# Designing a small binder for a PLAT domain-containing protein from Caulifigura coniformis

Target sequence: MPVEQTFGVVTVVSRERVTSLLTIVAGDTYGEDAGQFVVVRVQDDSLPDLSSATLTFTAKHRFANAMISGTGVLVSQTSSGVEINVSIPSTETAKGRAYHGEGWLFDLQADFGEGVKRTIAGPSAPCRVLADQTC

Starting binder: SKKTYLFRQKETGNTLAYEAYLIKDGDRYTLRFVTPEGEEFENEADKEDYEFVLEDFRNNPDWELISEN

The two are predicted to dock like this:
Amino acid sequence: MPVEQTFGVVTVVSRERVTSLLTIVAGDTYGEDAGQFVVVRVQDDSLPDLSSATLTFTAKHRFANAMISGTGVLVSQTSSGVEINVSIPSTETAKGRAYHGEGWLFDLQADFGEGVKRTIAGPSAPCRVLADQTC
Amino acid sequence: SKKTYLFRQKETGNTLAYEAYLIKDGDRYTLRFVTPEGEEFENEADKEDYEFVLEDFRNNPDWELISEN
């Protein structure tokens, strides 16, 4: 299935299969204060109830120790999928500047407590980081 | 003149390894990453990002400097 590039929005089918390439701008803030989120839409009819789970976004460079971490908030969940808004502080997105380009992978993990965890997107979903001009 | 650093991911029991070529050619800096299957990811970098990445690879215990020419 072809992967299209989108800024800050990605649709994941069946956990690992994506229909678009997630793009994150290094140095940008994602969150309510910035008026933008990384939006992850997961089309999956087998997901447990996520309403009480802690949602963590992680993007990692395939070749280096560079990592970008963010926090997810459940926007909606139906029997066919979920929508999650991910907030990422600028101090985290800035970590990707030197490694800008393709070669990043992300996941989104739900933590239900008591050691119960589930990856709901990824673990190898493709991601791209853009460097801004003003950094 | 052209200077190339080649780093290779340390082997975990296989001959297949990831490689990184950090290339300085005059005022142009290139980062090239190669998978064991030969897939390449290549990007231009400014000097500051190039030097940051070079230092990052030099200090990374999972990667070994193979050549410097």

All structures and binding outcomes here are computed predictions; none has been measured.

## Design 1

Q: The starting binder has no reliable pose on the target, so its loop residue Tyr18 and helix residue Phe52 have no known partners. Is Tyr18Glu/Phe52Leu predicted to be neutral for binding?

A: No, it is detrimental. The pose remains uncertain, leaving no contacts to explain why. The starting binder stays the current lead.

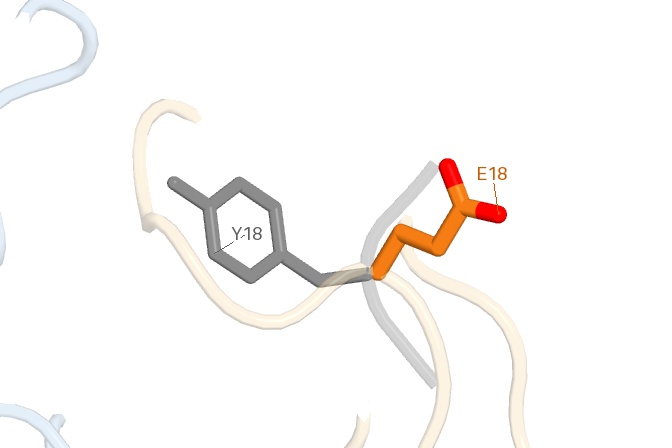
Tyr18Glu, with the old binder laid onto the new pose and no target residue near enough to draw; close-ups show old side chains gray, new ones orange and target residues blue. Only one of the repeated predictions is pictured each time, with dashes for its possible hydrogen bonds; the text goes by what most predictions agree on, which may be fewer bonds.

## Design 2

Q: Binder Asn43, in the fourth strand, and Asp46, in the following loop, also lack known partners. Does Asn43Met/Asp46Gln push predicted affinity up or down?

A: Down. Again no dependable pose emerges to suggest a cause, and both substitutions are dropped.

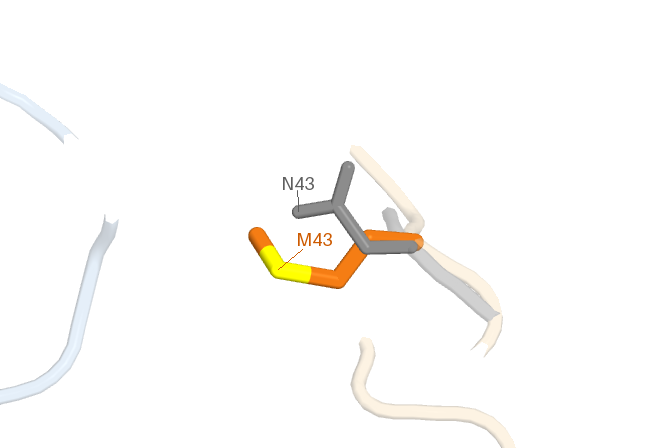
Asn43Met, with the old binder laid onto the new pose and no target residue within drawing range.

## Design 3

Q: Binder Tyr18 still has no defined contact. With Tyr18Asn alone, is binding modelled as tighter or looser?

A: Tighter, and this becomes the current lead. A credible pose appears, with Asn18 against the target's loop residue Phe63. The gain belongs to this substitution, though that contact alone hardly explains it.

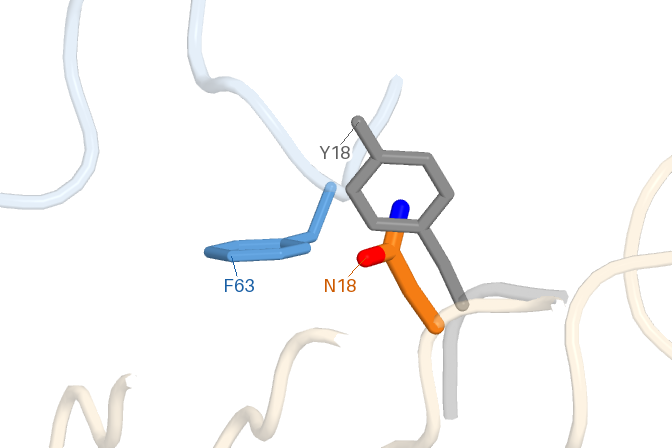
Tyr18Asn beside target Phe63.

## Design 4

Q: In the binder's helix, Asp56 hydrogen-bonds to target Tyr99 and Phe57 rests on target Ala64. Is Asp56Asn/Phe57Val a predicted improvement or regression?

A: A regression, so neither is kept. The pose becomes unreliable. Asparagine may accept the hydrogen bond less well, or valine may fall short of Ala64; the pair cannot be separated.

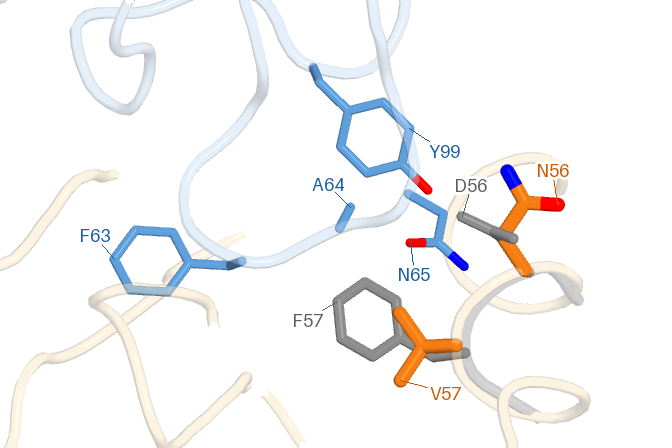
Asp56Asn/Phe57Val laid onto the earlier pose, with target Phe63, Ala64, Asn65 and Tyr99.

## Design 5

Q: Binder Phe33, in the third strand, lies against target His61 and Phe63. Binder Asp49, in the helix, forms a salt bridge with target Arg97 and touches Ala98. What does Phe33Tyr/Asp49Asn do to predicted affinity?

A: It lowers it, and the current lead stands. No trustworthy pose remains. A hydroxyl in a snug aromatic contact could be costly, as could removing the charge that pairs with Arg97.

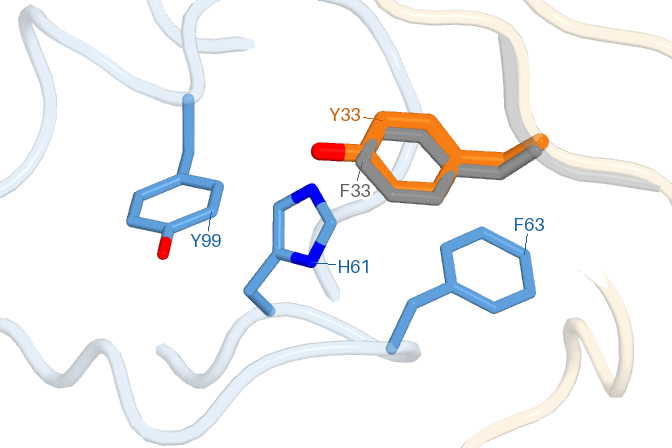
Phe33Tyr laid onto the earlier pose, with target His61, Phe63 and Tyr99.

## Design 6

Q: Binder Asn18 and Trp63, in the fifth strand, both contact target Phe63, and Trp63 also hydrogen-bonds to its backbone. Tighter or looser predicted binding after Asn18Phe/Trp63Tyr?

A: Tighter, and both carry forward. Tyr63 retains the hydrogen bond, while Phe18 finds no lasting partner. Binder Leu16 and Phe57 now meet target Phe63, and binder Asn43 bonds to the target's Ala98 backbone, although binder Phe33 leaves target His61. The benefit may come from this resettling.

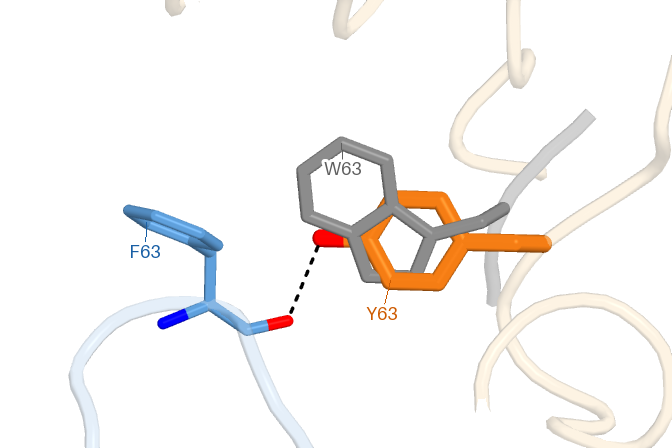
Trp63Tyr beside target Phe63.

## Design 7

Q: Binder Glu44, in the fourth strand, makes a backbone hydrogen bond with target His100. Is Glu44Lys expected to be neutral for binding?

A: No, it is highly detrimental and is discarded. Lys44 only grazes target Gln133. Despite new helix contacts, binder Asn43 loses its bond to the target's His100 backbone, and binder Phe41 leaves target Gly103. The long, positive side chain may unsettle this strand.

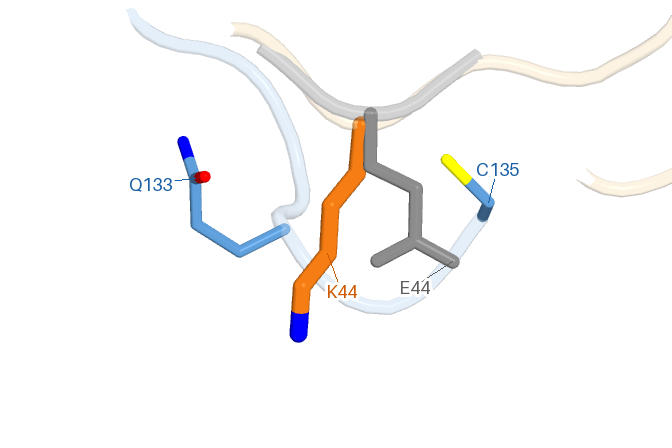
Glu44Lys, with the old binder laid onto the new pose, near target Gln133 and Cys135.

## Design 8

Q: In the binder's loops, Asp46 touches target Cys135 and Asn60 brushes target Asn65. Which way does Asp46Asn/Asn60His move predicted affinity?

A: Down, so the current lead is unchanged. His60 sits more fully against Asn65, but Asn46 merely skims target Arg97, and binder Asn43 loses its bond to target Ala98. Removing negative charge near an arginine may contribute.

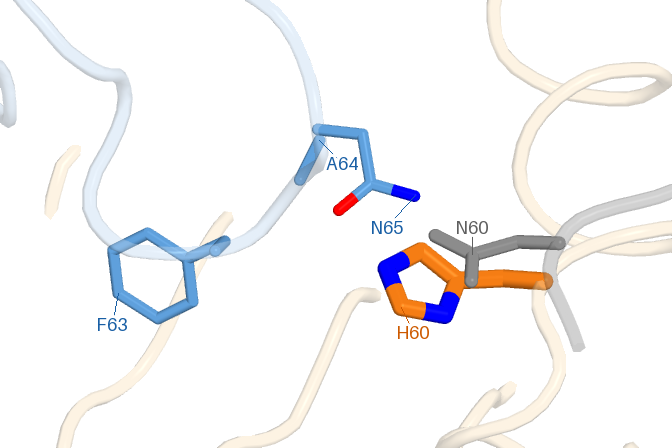
Asn60His with target Phe63, Ala64 and Asn65.

## Design 9

Q: Neither binder Glu40, in the fourth strand, nor Ala45, in the next loop, contacts the target consistently. Is Glu40Ile/Ala45Ile modelled to bind more tightly or more loosely than the current lead?

A: More tightly, and it takes over. Ile40 makes no steady contact, and Ile45 lightly touches target Ala98 and His100. Binder Phe18, Leu31 and Phe33 gain contacts with target Phe63, Tyr99 and His61 respectively, while others lapse, including binder Glu39's salt bridge to target Arg62. Isoleucine favors strands, so the effect may be indirect.

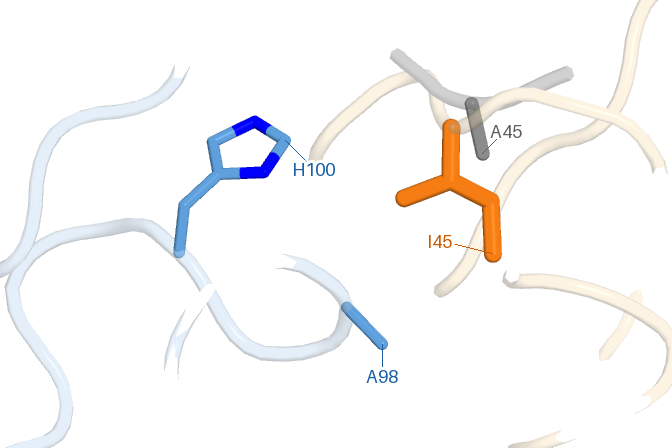
Ala45Ile with target Ala98 and His100.

## Design 10

Q: Binder Phe41, in the fourth strand, nestles against target Phe63 and Gly103. For predicted binding, is Phe41Glu an improvement or a regression?

A: A large regression, and Phe41 stays. Glu41 hydrogen-bonds to the target's Glu102 backbone but loses both of the ring's contacts. One polar bond probably cannot replace that nonpolar surface, especially beside another acidic residue.

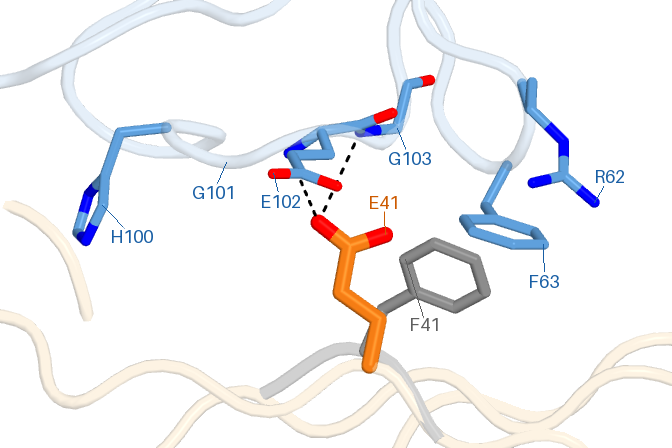
Phe41Glu with target Arg62, Phe63, His100, Gly101, Glu102 and Gly103.

## Design 11

Q: Binder Asp46 now has no regular partner, while Asp49 pairs with target Arg97 and touches Ala98. What does Asp46Asn/Asp49Ala do to computed affinity?

A: It lowers it sharply, and both are dropped. Asn46 stays unengaged. Ala49 still touches Ala98, but the salt bridge disappears, as does one from binder Glu48. Leaving Arg97 unpaired is the likely cost, though Asp49Ala is not tested alone.

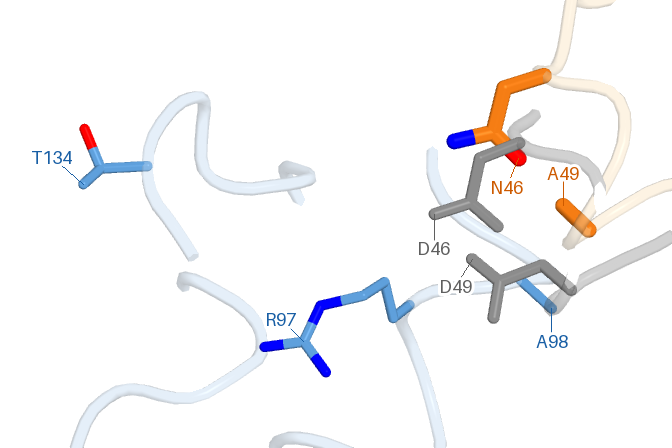
Asp46Asn/Asp49Ala with target Arg97, Ala98 and Thr134.

## Design 12

Q: Binder Leu31, in the third strand, leans on target Tyr99; binder Asn60 brushes target Asn65; and binder Tyr63 bonds to the target's Phe63 backbone. Tighter or looser modelled binding after Leu31Gln/Asn60Tyr/Tyr63Phe?

A: Much looser, so none is kept. Gln31 bonds to the target's Ala98 backbone, and Tyr60 covers target Ala64 and Asn65. The binder's new Phe63 touches target Phe63 but has no hydroxyl to bond with. That loss, or losing leucine against Tyr99, may outweigh the additions.

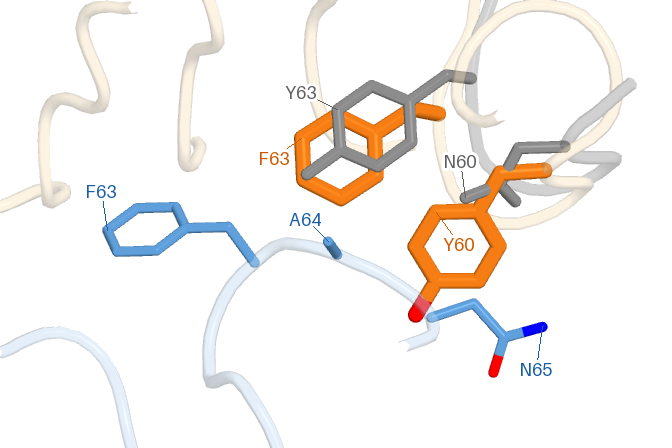
Asn60Tyr/Tyr63Phe with target Phe63, Ala64 and Asn65.

## Design 13

Q: Binder Leu31 and Phe52 rest on target Tyr99 and Ala98 respectively, and binder Asn60 just reaches target Asn65. Is Leu31Val/Phe52Leu/Asn60Arg predicted to be neutral?

A: No, it is very detrimental, and the current lead holds. Arg60 bonds to the target's Phe63 backbone and contacts Ala64 and Asn65. However, Val31 and Leu52 lose touch with the target, and binder Phe57 leaves Tyr99. The smaller side chains probably leave this patch underfilled.

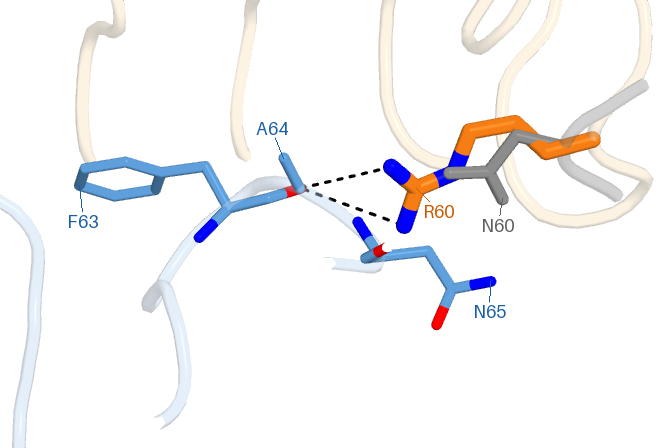
Asn60Arg with target Phe63, Ala64 and Asn65.

## Design 14

Q: Among the binder's loop residues, Phe18 contacts target Phe63, while Thr15 and Asp46 have no steady partners. Does Thr15Glu/Phe18Asn/Asp46Thr send predicted affinity up or down?

A: Up, and all three enter the current lead. Asn18 keeps the Phe63 contact, Glu15 stays unengaged and Thr46 grazes target Thr134. Binder Glu39 regains its salt bridge with target Arg62, which may help, but no single substitution can be credited.

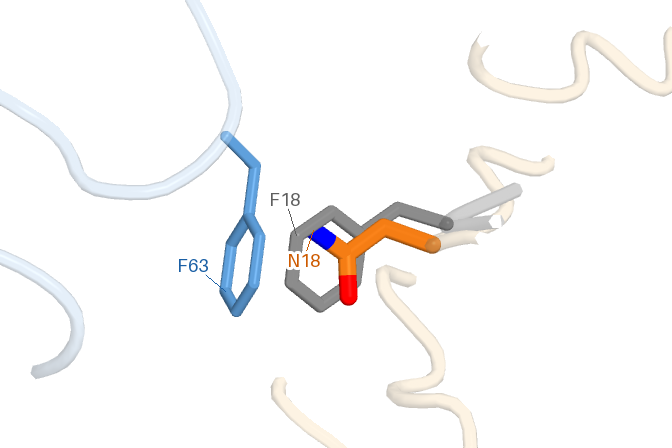
Phe18Asn beside target Phe63.

## Design 15

Q: Binder Phe33 now meets target His61, Phe63 and Tyr99, while binder Tyr63 touches target Phe63 and bonds to its backbone. Is Phe33Met/Tyr63His expected to bind more tightly or more loosely?

A: Far more loosely, and it is set aside. The pose is no longer dependable. Methionine lacks a flat ring for this aromatic cluster, and histidine may be too short for the hydrogen bond.

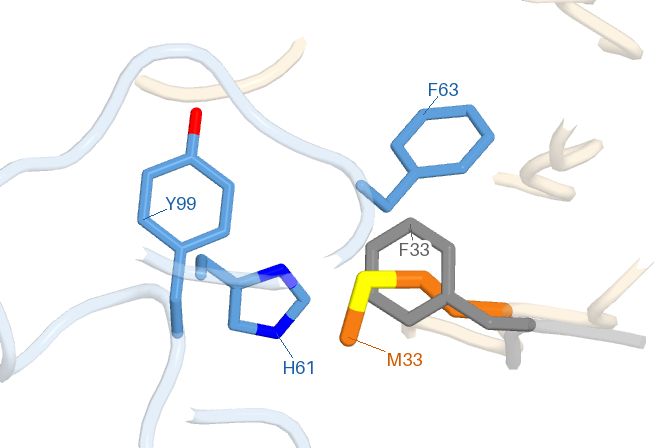
Phe33Met with target His61, Phe63 and Tyr99.

## Design 16

Q: Binder Phe33 contacts those same three target rings, and binder Phe52 lies on target Ala98. Is Phe33Asn/Phe52Tyr a predicted improvement or regression?

A: A severe regression, with no reliable pose, so neither carries forward. Small, polar asparagine probably cannot fill the space among the rings, though the new hydroxyl on Tyr52 may share the blame.

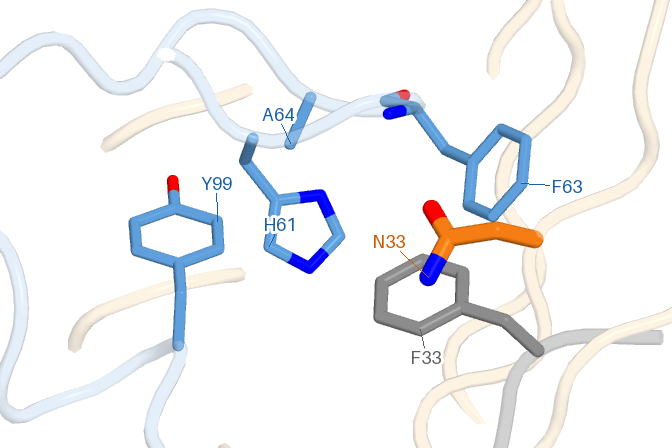
Phe33Asn with target His61, Phe63, Ala64 and Tyr99.

## Design 17

Q: Binder Glu44 now only skims target His100 and Gln133. What does Glu44Gln do to predicted affinity?

A: Nothing meaningful, and the current lead keeps Glu44. Gln44 makes a backbone hydrogen bond with His100. The negative charge seems dispensable, suggesting that lysine's earlier penalty came from its positive charge or length.

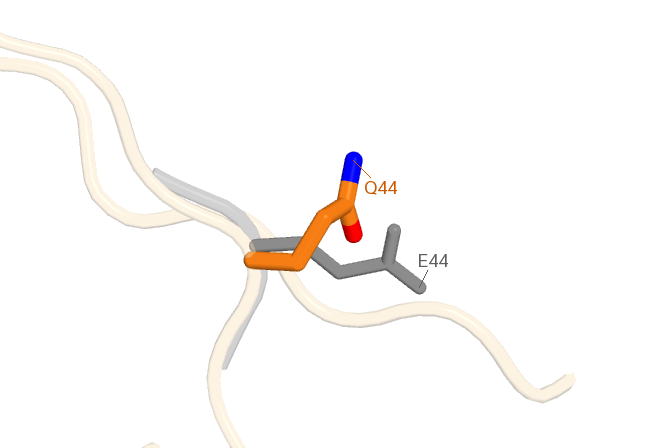
Glu44Gln, with no target residue near enough to draw.

## Design 18

Q: Binder Leu31 sits against target Tyr99, and binder Glu39, in the fourth strand, pairs with target Arg62. Tighter or looser predicted binding after Leu31Tyr/Glu39Pro?

A: Much looser, and both are dropped. The pose becomes uncertain. Tyrosine may crowd Tyr99, while proline removes the charge and may distort the strand.

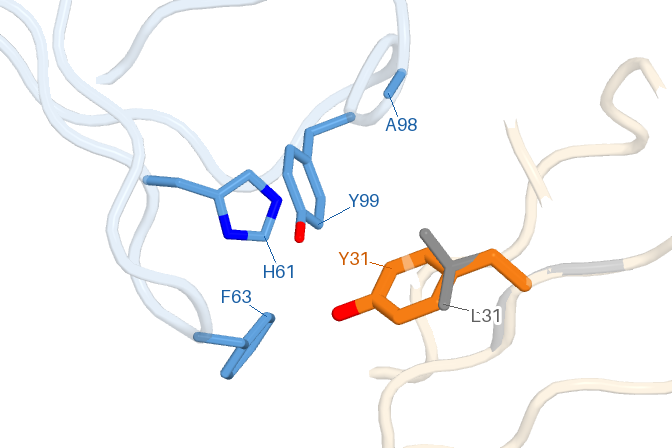
Leu31Tyr laid onto the earlier pose, with target His61, Phe63, Ala98 and Tyr99.

## What this target wants from a binder

Design 14 is the best overall, with a confidently modelled interface and far better predicted binding than the start. It carries Thr15Glu/Tyr18Asn/Glu40Ile/Ala45Ile/Asp46Thr/Trp63Tyr.

Final binder: SKKTYLFRQKETGNELANEAYLIKDGDRYTLRFVTPEGEIFENEITKEDYEFVLEDFRNNPDYELISEN

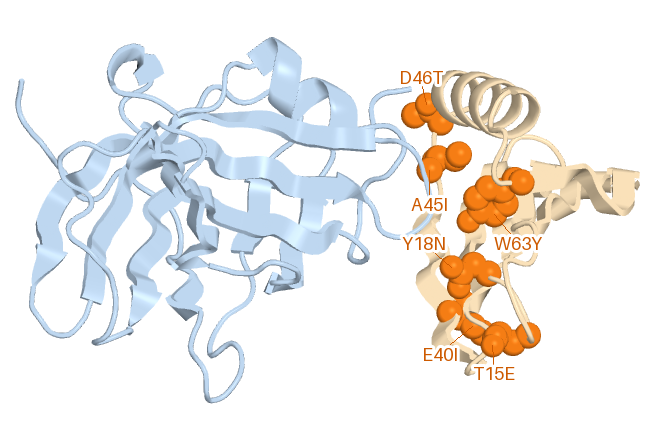
The final complex, with the target pale blue, the binder pale orange and side chains that differ from the start as orange spheres.

The predictions favor a largely nonpolar surface against two target loops, around Phe63 and Tyr99. Binder Phe33 and Phe41 supply rings beside target Phe63, with Asn18 and Thr35 alongside. Binder Leu31, Phe52, Val53 and Phe57 cover target Ala98, Tyr99 and Ala64.

They also favor polar partners around that core: acidic binder residues at 39 and 49 for target Arg62 and Arg97, Asp56 for target Tyr99, and Asn43 and Tyr63 for the target's backbone at His100 and Phe63.

The clearest things to avoid, each tested alone, are glutamate at binder position 41 and lysine at 44, where glutamine is tolerated. Combined substitutions also argue, less directly, against shrinking the nonpolar side chains or making them polar, and against removing the charge at 49. Larger residues at binder position 60 add contacts, but appear only in designs predicted to bind less well.